A phenylalanine on a β-strand of bacterial large ribosomal subunit protein bL21, with leucine and valine side chains nearby, was the landmark of the site for this 67-residue helical minibinder. Every structure and binding effect described here was computed, and none was measured.

Target: MYAIIETGGKQIKVTEGQEIYVEKIAAEANDSVTFDKVLFVGGDDVKVGAPYVDGASVTAKVEKQGRQKKITVIKFKPKKNYHRKQGHRQPYTKLVVEKINA

Starting binder: SAADFIRAFKILTEPELKITIYDAFLNYIRKKLKSGSDSRKVRADFRKFHRATGAEMRRILKEREDQ

Structure prediction before any mutation:
Amino acid sequence: MYAIIETGGKQIKVTEGQEIYVEKIAAEANDSVTFDKVLFVGGDDVKVGAPYVDGASVTAKVEKQGRQKKITVIKFKPKKNYHRKQGHRQPYTKLVVEKINA
Amino acid sequence: SAADFIRAFKILTEPELKITIYDAFLNYIRKKLKSGSDSRKVRADFRKFHRATGAEMRRILKEREDQ
């Protein structure tokens, strides 16, 4: 069983137990995140969204935030970094898919 | 319905996702035929889907062949 979800304006095919990379989500490591924008559910039984499958969701666990930890270096630059104070260059969230609820 | 699968196919932007929908539709059609659904209606659904998606699928498959 697999699902196609929409997050951060991107479409990602996911299966349970898969490691995925998505547009940054405000969450901490080990938090659970639920995606309710499920476009399609495939496998033995198929559900097609119009555009989203009602009542479907995907639960995932946050493994880490972003690749580049240069944020700590930026924090030593007061005032000059105010436009990028929370700035993650090309940020992403790494997740492990826990369950497809369909 | 064929219309639902066509909508899903067109919403997706990545070729691999479009292939996934296409394969899922074929399985959906096979299941309907096995369940004793009216074969003329099932074939009409197939033709509707193929008419809407076939040209793009041929492009996708040709591009994969060149890679």

In the starting model, the binder's first helix lay against target Phe40, Val46, Val48 and Pro51. Binder Thr13, in the following loop, hydrogen-bonded to target Gln11, and the second helix extended across target Tyr2 and Phe40 to Asp44. Each candidate carried binder mutations made on the incumbent, the best design so far, and was compared with it.

The first candidate combined F5G and R7V in helix 1. Phe5 had rested on target Phe40, Val46 and Val48, while Arg7 only grazed Gly49 and Ala50. The predicted effect was strongly negative. Gly5 hardly reached target Val48, and Val7 just brushed Pro51. Losing the aromatic ring was the likely cause, though the pairing left that unproven.

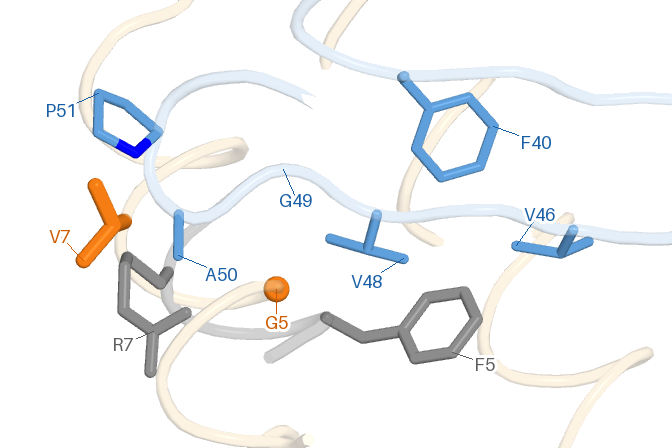
F5G and R7V near target Phe40, Val48 and Pro51, with old side chains gray, new ones orange and target residues blue. Here and below, any dashes link polar atoms that lie close in one sampled model; only those that persist from model to model count as bonds in the text.

R7L replaced the same lightly engaged arginine, and K31Y replaced a helix 2 lysine hydrogen-bonded to the backbone of target Asp44. The pair was predicted to be neutral and was not kept. Leu7 settled against target Ala50 and Pro51, while Tyr31 found no lasting partner, so a gain may have offset a loss.

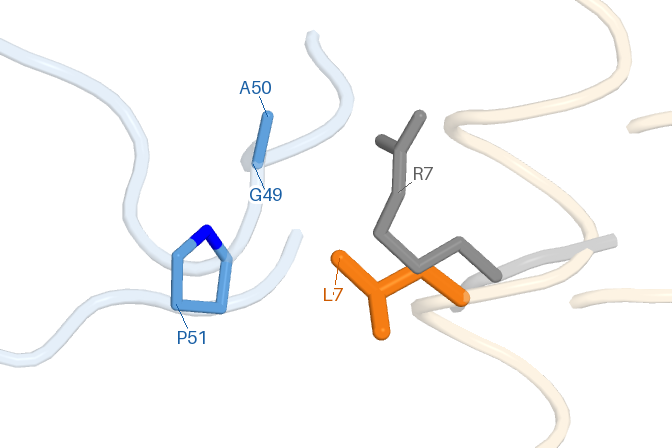
R7L beside target Gly49, Ala50 and Pro51.

Next came L12H in the loop and L17W in helix 2. Both leucines had touched target Ile4 and Gln11, and Leu17 also met Lys13. This candidate was predicted to bind far worse. It could not be placed reliably, so blaming histidine's polarity or tryptophan's bulk would be guesswork.

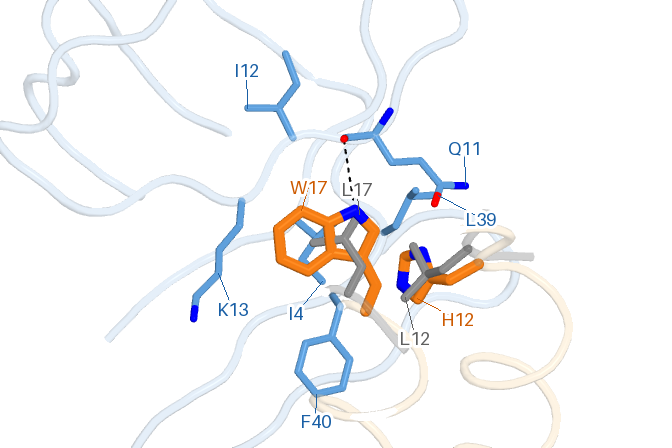
L12H and L17W with target Ile4, Gln11 and Lys13.

I11R changed a helix 1 residue that touched target Pro51 and made a backbone hydrogen bond to Gln11, while T20I changed a helix 2 contact with target Tyr2. Predicted binding hardly moved, and the incumbent stayed. Arg11 preserved both interactions, and Ile20 added target Lys13 to no evident benefit.

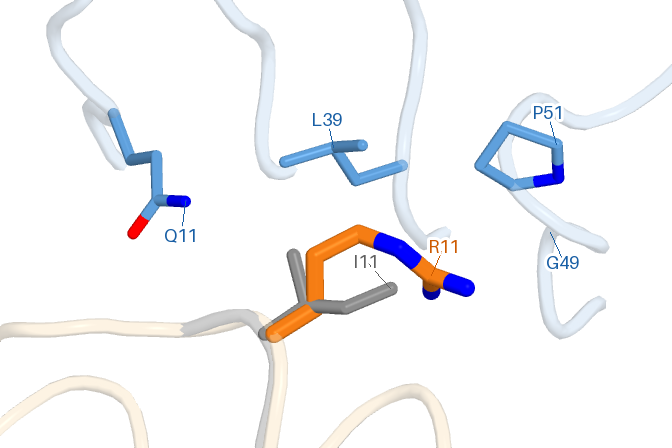
I11R near target Gln11, Leu39 and Pro51.

F5W enlarged the ring lying on target Phe40, Val46 and Val48. It was predicted to improve binding and became the incumbent. Trp5 kept the same partners, probably covering that nonpolar patch more fully. Binder Ile11 also gained target Leu39 and binder Ile21 gained target Ile4, although binder Asp4 eased off Val48.

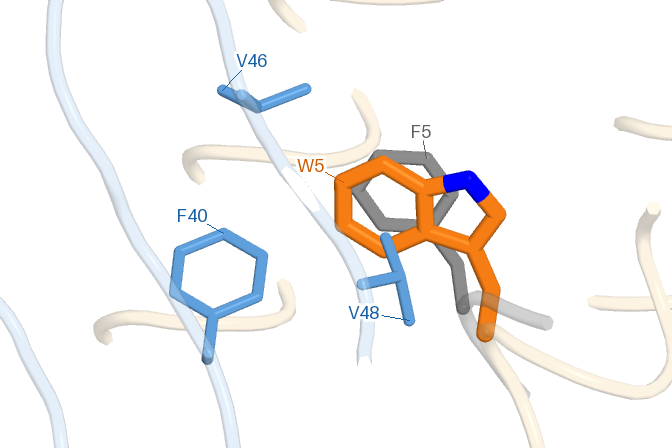
F5W against target Phe40, Val46 and Val48.

I11M and L12I followed. Ile11 had been touching target Leu39 and bonding through its backbone to Gln11, against which Leu12 also leaned. The predicted effect was negative. Met11 lay on target Pro51 and Ile12 on Ile4, so the cost may have come from both positions releasing Gln11.

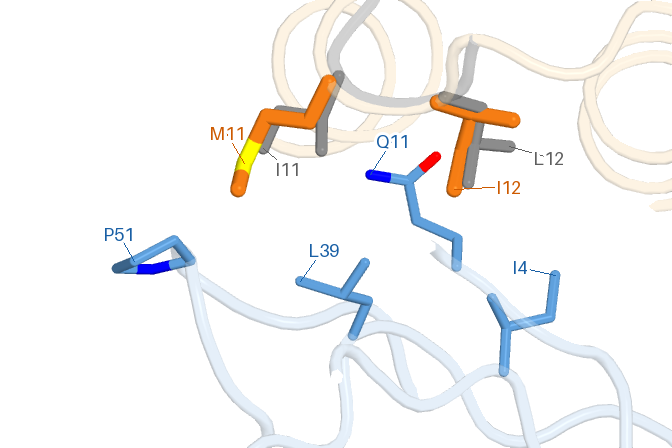
I11M and L12I among target Ile4, Gln11, Leu39 and Pro51.

K31R exchanged the lysine bonded to target Asp44 for another long cation. Predicted to be neutral, it was set aside. Arg31 made the same hydrogen bond to the target backbone, as a like-for-like replacement might.

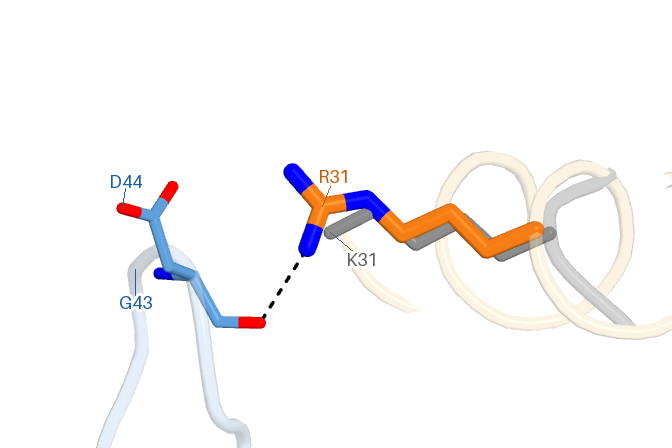
K31R beside target Gly43 and Asp44.

L12Y put an aromatic ring where the loop leucine had met target Gln11. This was predicted to impair binding severely. Tyr12 reached target Ile4, Gln11 and Leu39, but binder Ile11 lost both its Gln11 hydrogen bond and its Leu39 contact. The larger residue apparently won its contacts by displacing its neighbor.

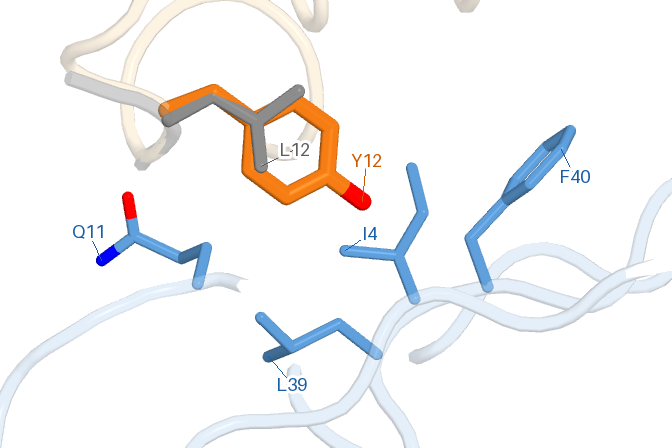
L12Y with target Ile4, Gln11, Leu39 and Phe40.

L17P and K31V both altered helix 2, where Leu17 had rested on target Ile4 and Gln11, and Lys31 had bonded to Asp44. Together they were predicted to be highly deleterious. No trustworthy arrangement emerged to explain why. Proline could have distorted the helix, since it lacks a backbone NH, and valine's side chain cannot hydrogen-bond.

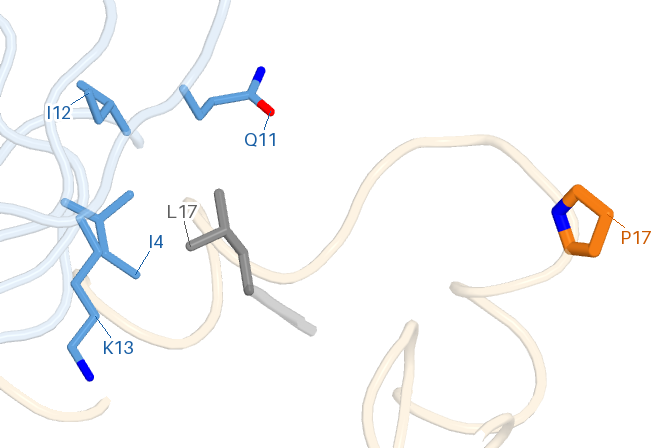
L17P, laid onto the earlier design's pose, near target Ile4, Gln11 and Lys13.

R7V was then tested alone, at an arginine that scarcely reached target Ala50. The predicted effect was negligible, and Arg7 stayed. Val7 and binder Asp4 both engaged Ala50, while binder Leu12 lost target Gln11. Although the background now differed, this pointed to F5G as the first candidate's problem.

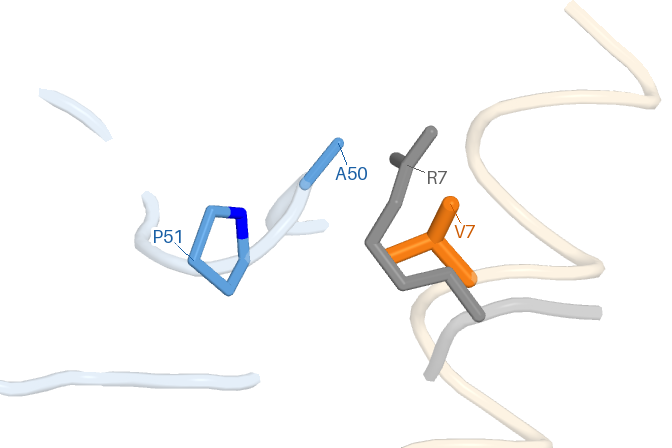
R7V next to target Ala50 and Pro51.

A8L was paired with I11R in helix 1. Ala8 had only skimmed target Val48, and Ile11 still held Gln11 and Leu39. This candidate was predicted to bind better and took over as incumbent. Leu8 nestled against target Leu39, Phe40 and Val48. Arg11 gave up the Gln11 bond but kept Leu39, adding a salt bridge to target Glu6 and a hydrogen bond to Tyr52. Either the filled hydrophobic gap or the polar bonds could have helped, though I11R had brought no gain alongside T20I.

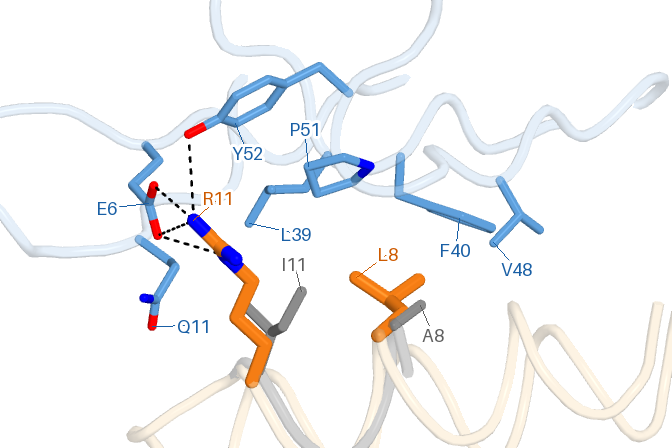
A8L and I11R with target Glu6, Leu39, Phe40, Val48 and Tyr52.

R11M replaced that arginine at target Glu6, Leu39 and Tyr52, and L17T shortened the leucine on target Ile4 and Gln11. The combination was predicted to impair binding. Met11 retained only Leu39, and Thr17 made just glancing contact with target Gln11 and Lys13. Lost polar bonds, thinner packing or both could have been responsible.

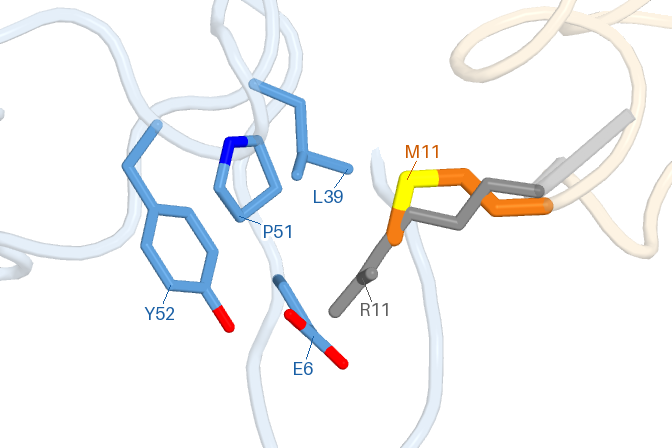
R11M near target Glu6, Leu39 and Tyr52.

D4P arrived together with K31R. Asp4, early in helix 1, had hovered by target Val48, Gly49 and Ala50, and Lys31 had its bond to Asp44. The predicted effect was positive, and both mutations were carried forward. Pro4 sat on Val48, while Arg31 kept the bond and also lay against Asp44. Proline is often tolerated in a helix's first turn, and K31R's earlier neutrality hinted that D4P mattered, but D4P was never tested alone.

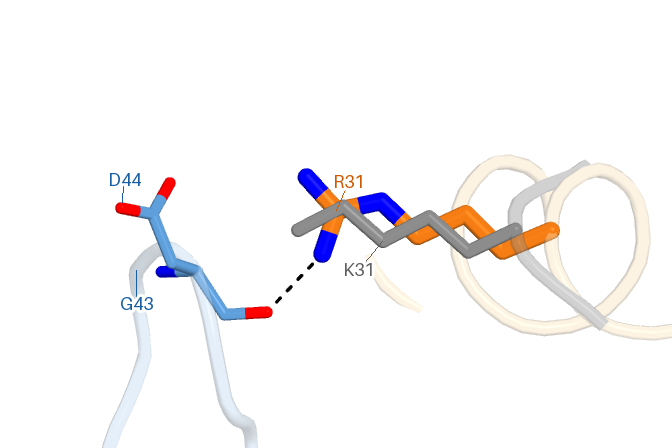
K31R with target Gly43 and Asp44.

T20I revisited the threonine on target Tyr2, accompanied by Y22F at a helix 2 position with no consistent target partner. These were predicted to be neutral and were dropped. Ile20 again added target Lys13 and Phe22 remained uninvolved, suggesting the extra contact was worth little.

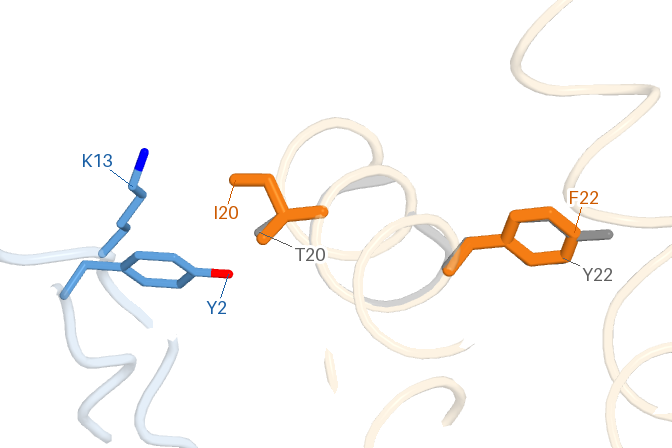
T20I and Y22F with target Tyr2 and Lys13.

A24L enlarged a helix 2 alanine resting on target Phe40. It was predicted to be deleterious. Leu24 reached target Tyr2 as well, but binder Thr20 lost Tyr2 and binder Trp5 lost target Val46. The added bulk probably shifted an already close fit.

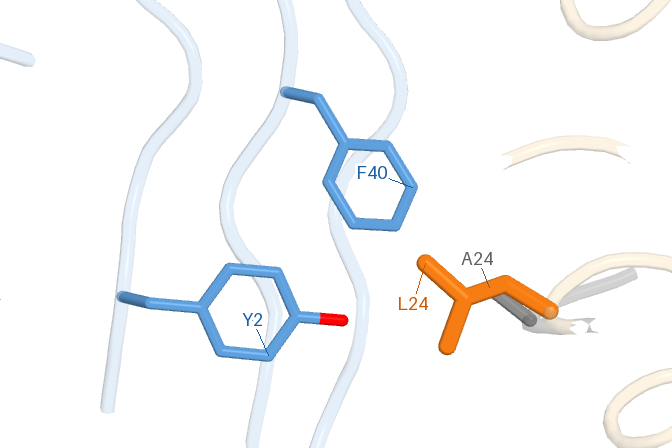
A24L against target Tyr2 and Phe40.

R11K and R31F replaced two arginines, the first engaging target Glu6, Leu39 and Tyr52, the second Asp44. Predicted binding was essentially unchanged, so the incumbent stood. Lys11 kept the salt bridge and Leu39 without the Tyr52 bond, and Phe31 had no stable contact. The Tyr52 and Asp44 interactions therefore looked dispensable.

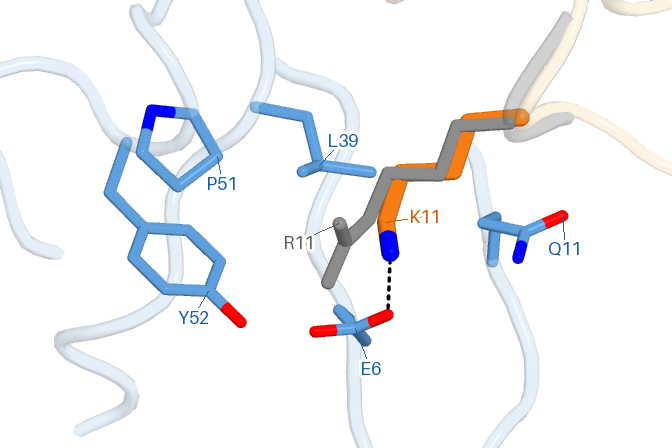
R11K near target Glu6, Leu39 and Tyr52.

I21V trimmed a helix 2 residue touching target Ile4 and Phe40, while S39E changed a helix 3 serine with no regular target contact. The predicted effect was neutral, and neither was retained. Val21 only grazed Ile4 and Glu39 stayed unengaged, but binder Leu17 picked up target Lys13, perhaps compensating.

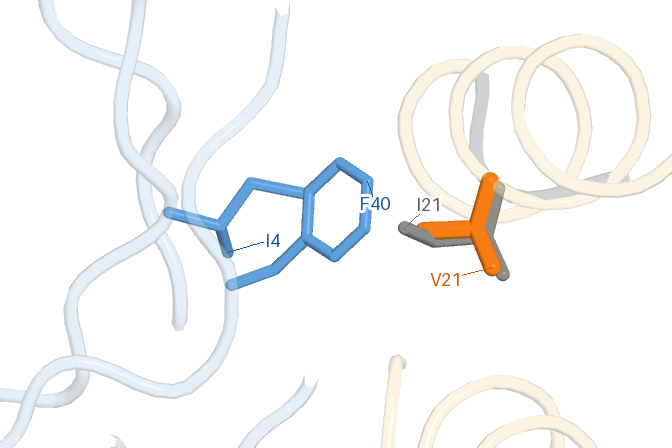
I21V beside target Ile4 and Phe40.

The best design overall carried D4P, F5W, A8L, I11R and K31R. It was predicted to bind far better than the start, with a confidently modelled interface.

Final binder: SAAPWIRLFKRLTEPELKITIYDAFLNYIRRKLKSGSDSRKVRADFRKFHRATGAEMRRILKEREDQ

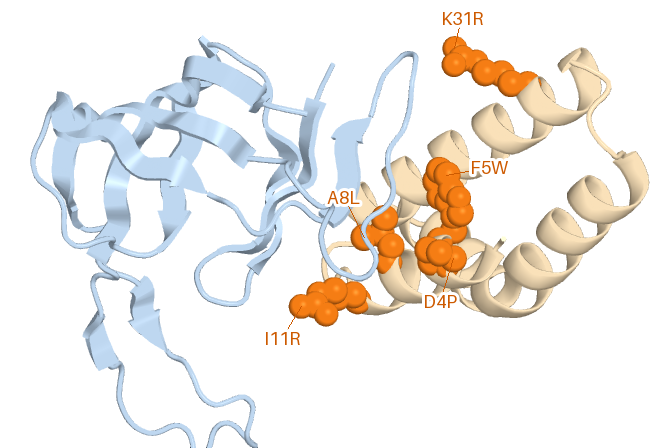
The final complex, with the target pale blue, the binder pale orange and side chains that differ from the start as orange spheres.

Above all, the predictions favored hydrophobic coverage of target Leu39, Phe40, Val46 and Val48, supplied by tryptophan at binder position 5, leucine at 8 and proline at 4. They also favored arginine or lysine at 11, within reach of target Glu6. Around target Gln11, the best arrangement kept the hydrogen bonds of binder Thr13 and the leucines at 12 and 17, since every candidate replacing either leucine was predicted to bind worse. Binder position 24 did better with alanine than leucine against target Phe40, whereas 7, 20, 21 and 31 tolerated some variation. The predictions argued against stripping the ring from 5, putting proline at 17, or adding bulk at 12 or 24, where new contacts came at the expense of existing ones.